# Fitting a helical minibinder to the ATP synthase epsilon chain

How can a helix grip a β-sheet? This site on the bacterial ATP synthase epsilon chain mixes greasy side chains with acidic groups and backbone atoms, so a 67-residue binder must cover nonpolar surface without stranding polar partners. The structures and binding outcomes described here all come from computation rather than experiment.

Target sequence: MNTFTLKITACDRVFYEGECVYLSFPGVDGSLGVMAHHQPMATAVENGEIKFRLPDGEERHVIVSDGMMNVENNRVDILAFSAERPDEIDIKAAERELEIAREQLQQKQSLIEYNLSSASMARAMARLSGARRLKSDDPL

Starting binder: SIDKDHLKEFLKSMIKIFKSVKKHGSDIESIKKLFKSILRVIKKMLKKEGIDDEEIFKLIDKVEKLL

The predicted pose of the binder on its target:
């Protein structure tokens, strides 16, 4: 079985460390994949969803903020400011929607403005639209 | 709340990986900008929480010197 060692580390915890057979991540130009014995590489990881598959066939998902990935010596290291399971983000999204409703009673605020400025924005975007095609609907 | 021991390990990982990036990376300038952004957020968090751990700031300084 062709595996590599994967470690995903957020600022507050190690999210995952173990064997992996396949990983996809949001790169600058779109979703990219990594398999075992990939050539050395270092690249930015955009806000969004990382999917990775374990040797037993289980597929896992993590929502990351801005980060980077290093591939070397059959090891993949990902550093991001935040990394959360999708279900963790669902709970936080519900809590935020409740908080937004409370603020709307007090003042009118755009949900778009609320969502643009934080690491929680990357989590919300990945949840709602599967990356929203990374703003690719803008004409070049 | 911030786990100081984990933050130290995160900063050590930034140092280790950035050294590898210098050997193998094809987009070092983008990664430098990203690391600077992460350090700015970390410094803001440390100031807001009133954390003045000397080892943490030494590690931040080491990352900055690599950039």
């Amino acid at each position: 079985m062709n595996t590599f060692t994967l470690k995903i580390t957020a600022c507050d915890r190690v999210f995952y460390e173990g064997e992996c057979v396949y990983l996809s991540f949001p790169g600058v130009d779109g979703s990219l994949g990594v398999m075992a014995h990939h050539q050395p590489m270092a690249t930015a990881v955009e806000n969004g969803e990382i999917k990775f598959r374990l040797p037993d066939g289980e597929e896992r998902h993590v929502i990351v903020s801005d980060g980077m990935m290093n591939v070397e010596n059959n090891r993949v290291d990902i550093l991001a400011f935040s990394a959360e399971r999708p279900d963790e983000i669902d709970i936080k999204a519900a809590e935020r929607e409740l908080e937004i409703a409370r603020e709307q009673l007090q003042q009118k605020q755009s949900l778009i403005e609320y969502n643009l400025s934080s690491a929680s924005m990357a989590r919300a975007m990945a949840r709602l639209s599967g990356a929203r095609r990374l703003k690719s609907d803008d004409p070049l | 709340s911030i786990d100081k021991d984990h933050l130290k390990e995160f900063l050590k990982s930034m140092i280790k990986i950035f050294k590898s990036v210098k050997k193998h990376g094809s987009d070092i300038e983008s990664i430098k900008k990203l690391f600077k952004s992460i350090l700015r957020v970390i410094k803001k968090m440390l100031k807001k929480e009133g954390i003045d751990d000397e080892e943490i700031f030494k590690l931040i300084d080491k990352v900055e010197k690599l950039l």

Each candidate edits the binder and is compared with the reference, the best design so far.

## Ile17Met

Binder Ile17, in the first helix, rests against target Met68, Asn70 and Leu79. Would one anticipate weaker predicted binding from methionine?

No, better binding is predicted, and Met17 is kept. It retains target Met68 and Leu79 and trades Asn70 for Met69 and Asp77. An unbranched chain may settle more easily across the sheet.

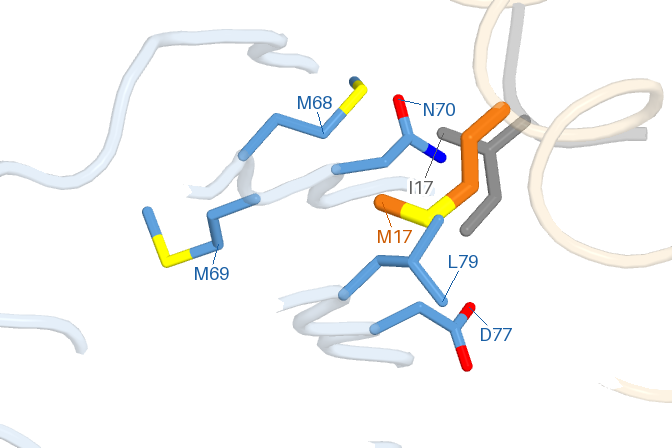
Ile17Met, with the old side chain gray, the new one orange, and target Met68, Met69, Asn70, Asp77 and Leu79 blue. Each close-up shows one of several predicted models, with close polar atoms joined by dashes; the text follows the consensus of the predictions, so the two can differ.

## Ser13Lys/Met17Gln/His24Glu

Binder Ser13 grazes target Leu79, Met17 covers the patch around Met68, and His24 meets Pro40 and Glu72. How does this candidate fare?

It is predicted to fare far worse, with no reliable docking. Glu24 might repel target Glu72, but the three edits cannot be separated here.

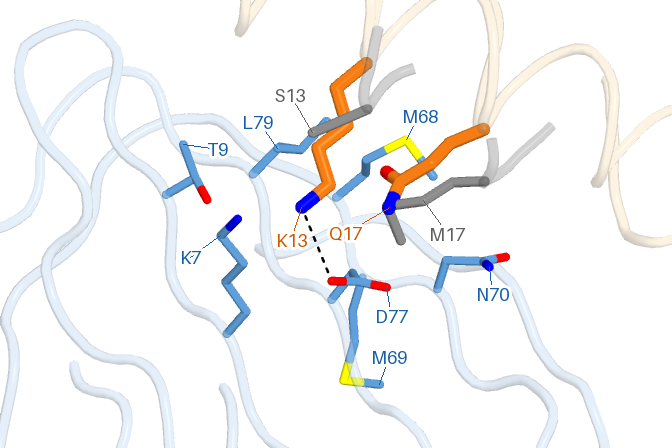
Met17Gln and Ser13Lys near target Lys7, Met68, Asp77 and Leu79.

## Phe10Met/Ser20Ile

Binder Phe10 lies against target Ala10, Cys11, Leu79 and Ala80, while Ser20 brushes Ala42, Asn70 and Glu72. What is the verdict?

Strongly unfavourable, by prediction. No trustworthy complex emerges, leaving no contacts to explain why.

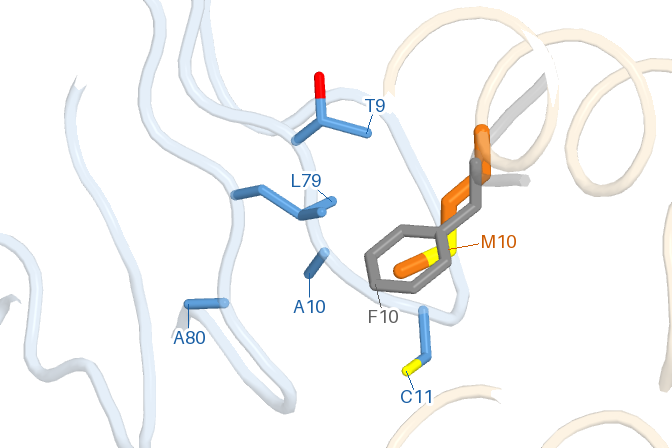
Phe10Met beside target Ala10, Cys11, Leu79 and Ala80.

## Met17Phe/Gly25Leu

Binder Met17 spans target Met68, Met69, Asp77 and Leu79, and loop residue Gly25 skims Ala42. Where should this candidate rank?

Far below the reference in predicted binding, again without a dependable pose. The ring may crowd the sheet, or the loop may need glycine's flexibility.

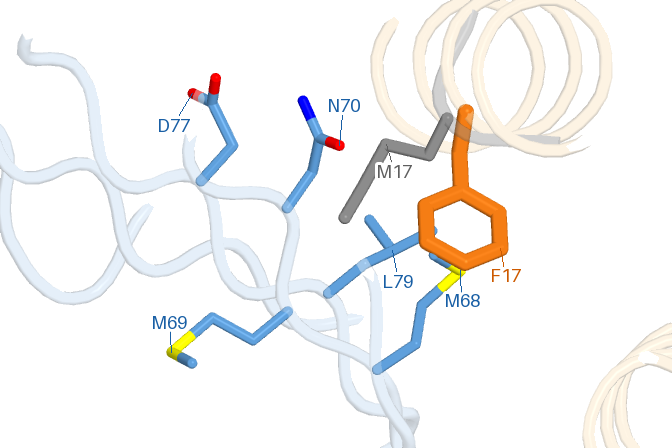
Met17Phe overlaid on the earlier pose, near target Met68, Asp77 and Leu79.

## Ser20Gly

Binder Ser20 lightly touches target Ala42, Asn70 and Glu72. Would ordering this candidate be expected to give a better binder?

No, an equivalent one is expected, so serine stays. Glycine makes no lasting target contact, suggesting that serine contributes little.

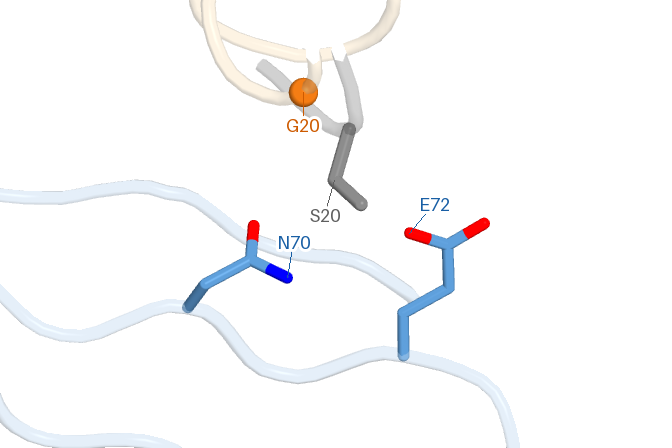
Ser20Gly near target Asn70 and Glu72.

## Phe10Tyr

Binder Phe10 nestles among target Ala10, Cys11, Leu79 and Ala80. Is weaker binding expected with an added hydroxyl?

No, stronger binding is predicted, and Tyr10 joins the reference. It preserves the packing and hydrogen-bonds to the backbone of target Ala80, a plausible bonus though not necessarily a requirement.

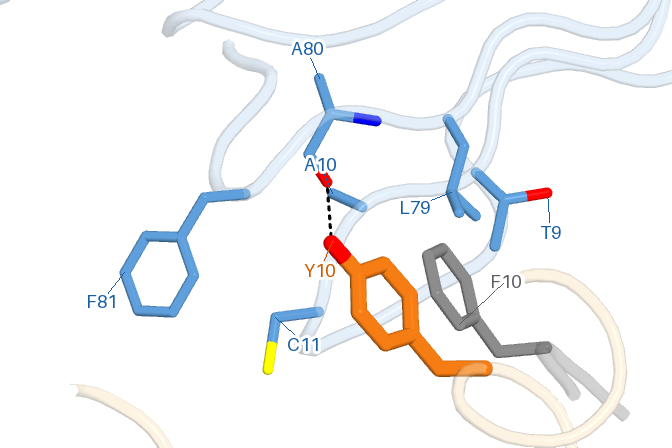
Phe10Tyr among target Ala10, Cys11, Leu79 and Ala80.

## Leu34Ala/Val41Lys

In the second helix, binder Leu34 leans on target Asp66 and Gly67, and Val41 on Phe81. How does this pair fare?

It fares better in the prediction, and both edits are kept. Ala34 just reaches target Ala44 and Gly67, while Lys41 still contacts Phe81. Binder Tyr10 gains target Thr9 and Ser13 settles on Leu79, though some other contacts fade. Less bulk may let the helices reseat, and lysine may suit nearby Asp66, but neither edit is isolated.

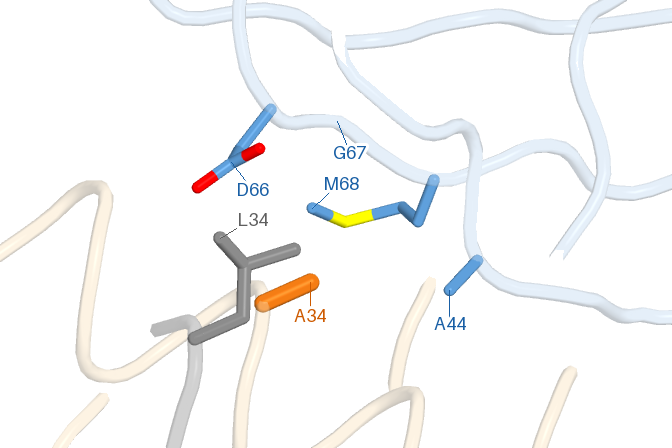
Leu34Ala beside target Ala44, Asp66, Gly67 and Met68.

## Tyr10Ser

Binder Tyr10 covers target Thr9, Ala10, Cys11, Leu79 and Ala80, bonding to the last one's backbone. What is the verdict on serine?

Unfavourable, with much weaker predicted binding. Serine scarcely reaches this patch and loses the hydrogen bond. The position apparently needs nonpolar bulk.

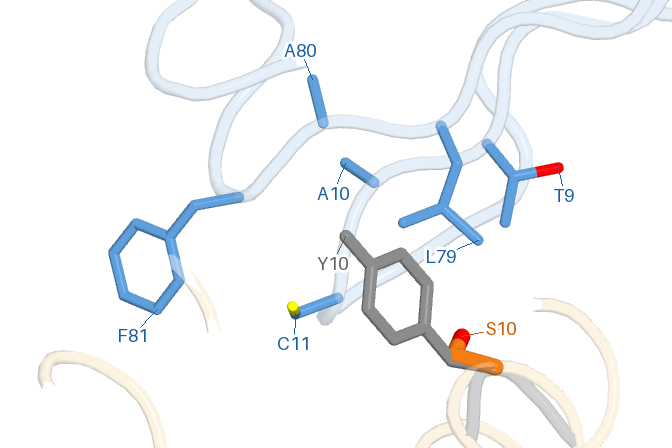
Tyr10Ser amid target Thr9, Ala10, Cys11, Leu79 and Ala80.

## Val21Ala/His24Leu/Leu66Met

Binder Val21 touches target Ala42, His24 meets Pro40 and Glu72, and Leu66, in the third helix, has no persistent target contact. Where should this candidate rank?

Above the reference in predicted binding, so all three edits carry forward. Leu24 lies on target Pro40 and Met41, Ala21 grazes Ala42 and Met68, and binder Met66 stays clear. Binder Ser26 gains a hydrogen bond to the target's Ala42 backbone. A snugger, greasier fit at this edge is plausible, but no single edit can claim the credit.

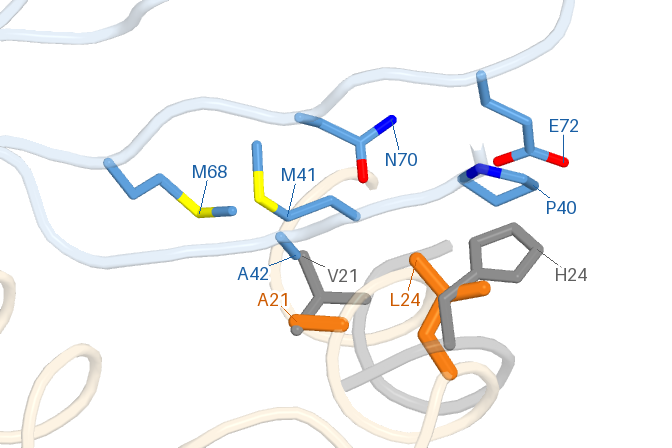
His24Leu and Val21Ala near target Pro40, Met41, Ala42 and Glu72.

## Met14Pro

Binder Met14, midway along the first helix, presses on target Leu79. Would ordering the proline version be expected to give a better binder?

No, a far worse one is predicted. The pose shifts, Pro14 meets target Met68, and contacts with Asp77, Gly67 and Cys11 disappear elsewhere. Proline lacks a backbone NH and probably distorts the helix.

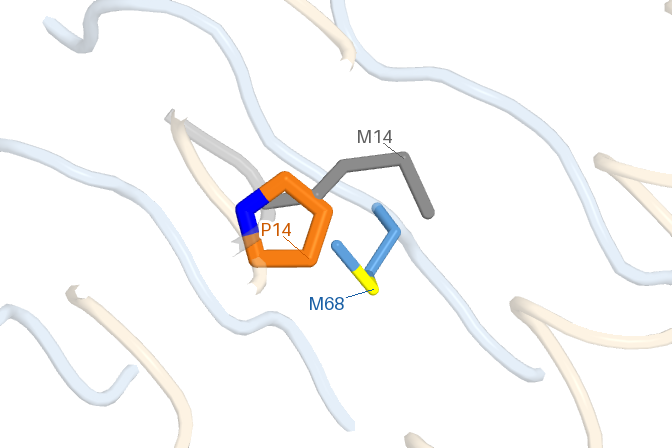
Met14Pro near target Met68, with the old binder overlaid on the new pose.

## Ser26Glu

Binder loop residue Ser26 touches target Ala42 and hydrogen-bonds to its backbone. Would one anticipate weaker predicted binding from glutamate?

No, comparable binding is expected, and serine stays. Glu26 only brushes Ala42, so the bond seems dispensable.

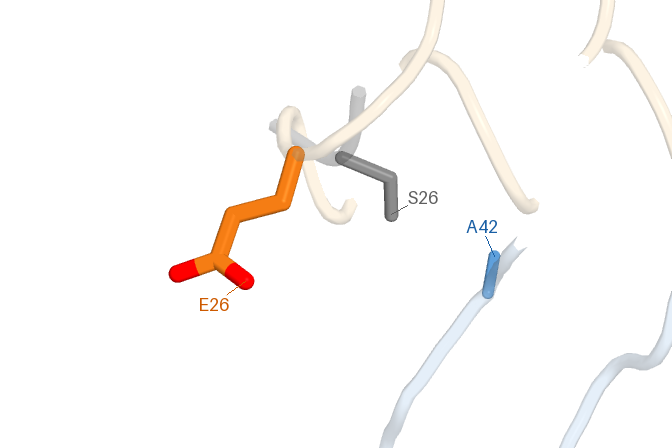
Ser26Glu beside target Ala42.

## Ile38Tyr

Binder Ile38, in the second helix, sits against target Asp66 and Phe81. How does tyrosine fare?

Far worse, according to the model. The binder shifts, Tyr38 lands on target Met68, and contacts with Thr9 and Ala42 are lost elsewhere. The ring is probably too large for isoleucine's space.

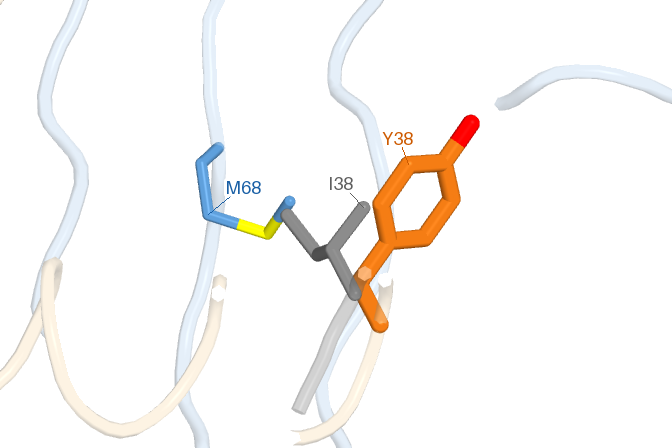
Ile38Tyr near target Met68, with the old binder overlaid on the new pose.

## His6Phe/Ser20Ile

Binder His6 lies along target Cys11 to Val14, hydrogen-bonding to the Ala10 and Arg13 backbone. Ser20 now bonds to target Asn70 and Glu72. What is the verdict?

Neutral: predicted binding is about unchanged, and neither edit is kept. Those bonds vanish, but Phe6 adds target Thr9, Ile20 touches Asn70, and the binder's Met17 backbone bonds to Asn70. These gains may offset the losses.

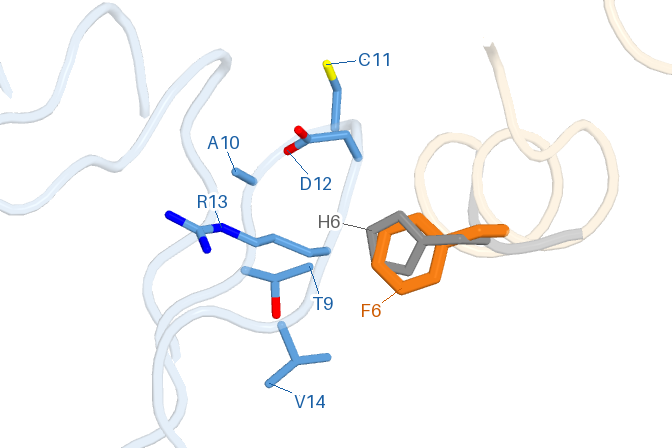
His6Phe along target Thr9 to Val14.

## Leu7Phe

Binder Leu7 makes only glancing contact with target Cys11. Where should phenylalanine rank?

Level with the reference in predicted binding, so leucine stays. Phe7 sits more fully on Cys11, but binder Ser13 loses target Leu79, perhaps cancelling any benefit.

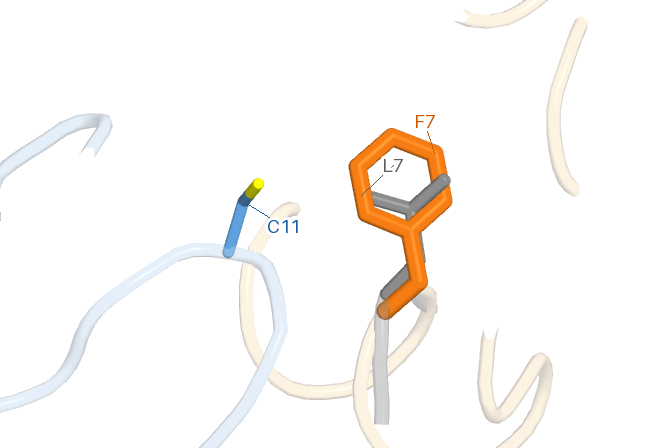
Leu7Phe beside target Cys11.

## Met14Gln/Lys41Tyr

Binder Met14 contacts target Leu79, while Lys41 rests on Phe81 and now forms a salt bridge with Asp66. Would ordering this pair be expected to give a better binder?

No, a worse one is expected. Both new residues keep their packing partners, but the salt bridge goes. That loss, or a polar amide against Leu79, could be responsible.

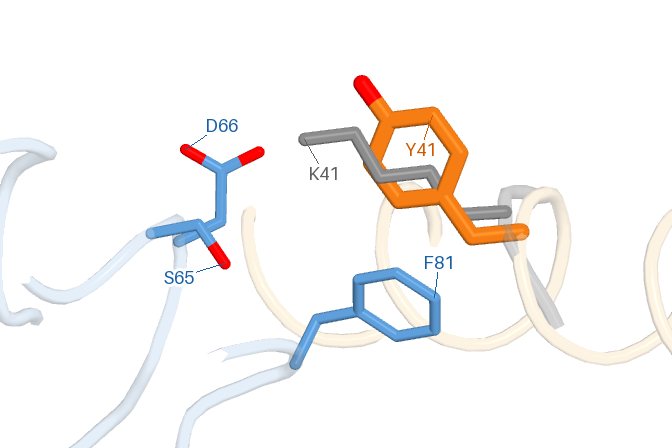
Lys41Tyr near target Ser65, Asp66 and Phe81.

## Tyr10Met

Binder Tyr10 fills the patch between target Thr9, Ala10, Cys11 and Leu79 and bonds to Ala80. Is weaker binding expected from methionine?

No, comparable binding is predicted, and tyrosine stays. Met10 keeps the packing except at Ala80, although the hydrogen bond and binder Lys41's salt bridge are lost. Unlike serine, it seems large enough. Met10 and Ile20 are thus each tolerated in this reference, so their earlier joint failure may reflect the combination or the older background.

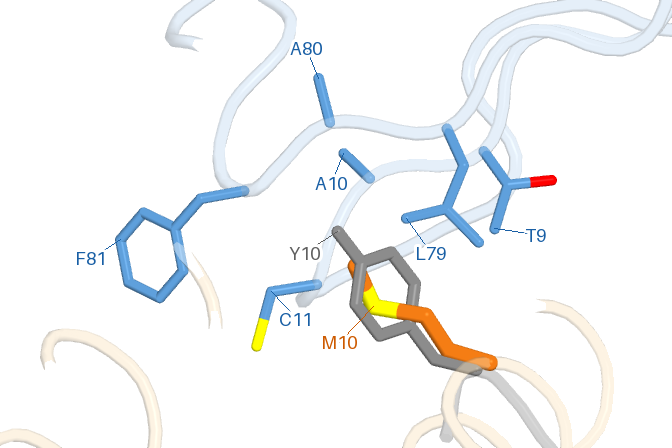
Tyr10Met among target Thr9, Ala10, Cys11, Leu79 and Ala80.

## Ser13Lys

Binder Ser13 lies against target Leu79. How does lysine fare on its own?

About equally in the prediction, so serine stays. Lys13 touches target Thr9 and Leu79 and forms a salt bridge with Asp77, but it also approaches Lys7. Attraction and repulsion may cancel.

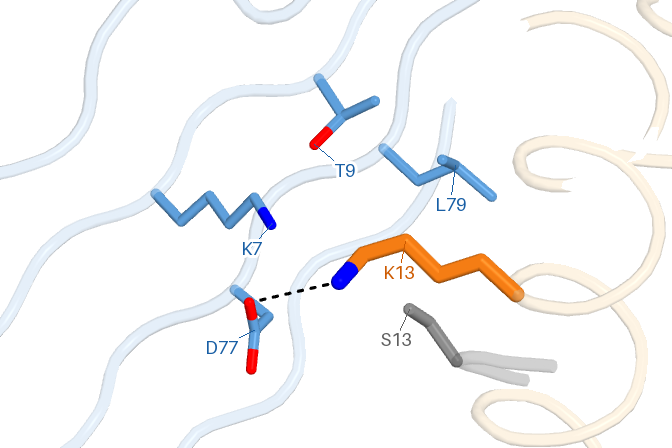
Ser13Lys near target Lys7, Thr9, Asp77 and Leu79.

## Met17Gln

Binder Met17 now contacts target Met68, Asn70, Asp77 and Leu79. What is the verdict on glutamine?

Neutral, with similar predicted binding, and methionine stays. Gln17 holds Met68 and Leu79, suggesting that a flexible, unbranched shape matters more than greasiness. With Lys13 also tolerated, suspicion for the earlier triple edit's failure falls on Glu24, though the background has changed.

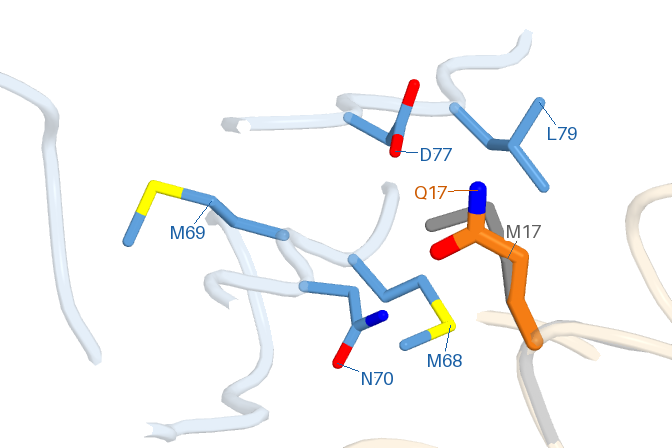
Met17Gln across target Met68, Asn70, Asp77 and Leu79.

## His6Tyr/Ser37His

Binder His6 bonds to the target's Ala10 and Arg13 backbone, while Ser37 touches and hydrogen-bonds to Asp66. Where should this candidate rank?

Level with the reference in predicted binding, so neither edit is kept. Tyr6 retains both backbone bonds and adds one to target Val14, while His37 still bonds to Asp66. The replacements seem to do much the same jobs.

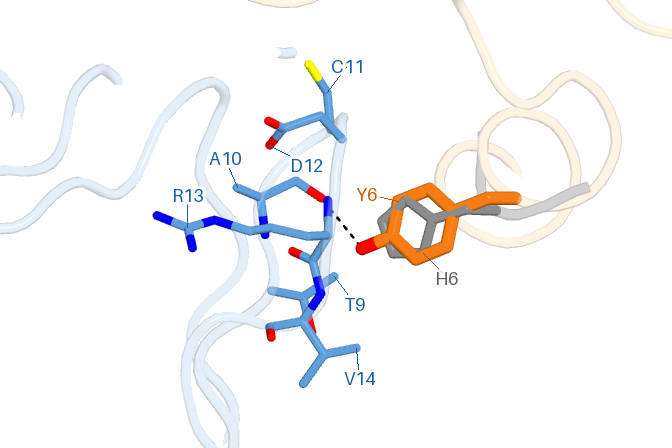
His6Tyr along target Thr9 to Val14.

## What this target wants from a binder

The best design carries Phe10Tyr/Ile17Met/Val21Ala/His24Leu/Leu34Ala/Val41Lys/Leu66Met. Its modelled interface is confident, and its predicted binding is far better than the starting design's.

Final binder: SIDKDHLKEYLKSMIKMFKSAKKLGSDIESIKKAFKSILRKIKKMLKKEGIDDEEIFKLIDKVEKML

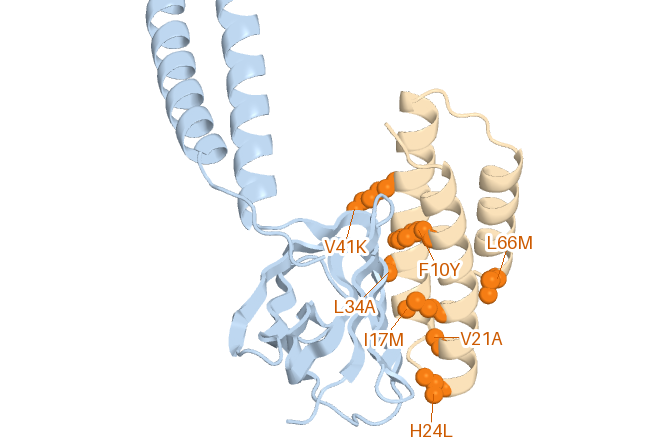
The final complex, with the target pale blue, the binder pale orange and the changed side chains as orange spheres.

The predictions favor two helices laid across target Met68, Leu79 and Phe81. Binder position 10 needs a large, mostly nonpolar side chain, with tyrosine improving on phenylalanine and methionine able to substitute. Position 17 suits a flexible, unbranched residue, and methionine at 14 and isoleucine at 38 are worth preserving.

Two groups of edits are favored as sets: a small residue at binder 34 with lysine at 41, near target Asp66, and alanine at 21 with leucine at 24, near Pro40 to Ala42, accompanied by the noncontacting binder Met66. Binder positions 6, 7, 13, 20, 26 and 37 tolerate the replacements tried in at least one setting, without a predicted gain.

The predictions argue against a tiny residue at binder position 10, proline at 14 and a bulky ring at 38. Glutamate at 24, Met17Phe/Gly25Leu, Met14Gln/Lys41Tyr and Phe10Met/Ser20Ile also call for caution, although that evidence comes only from combined edits.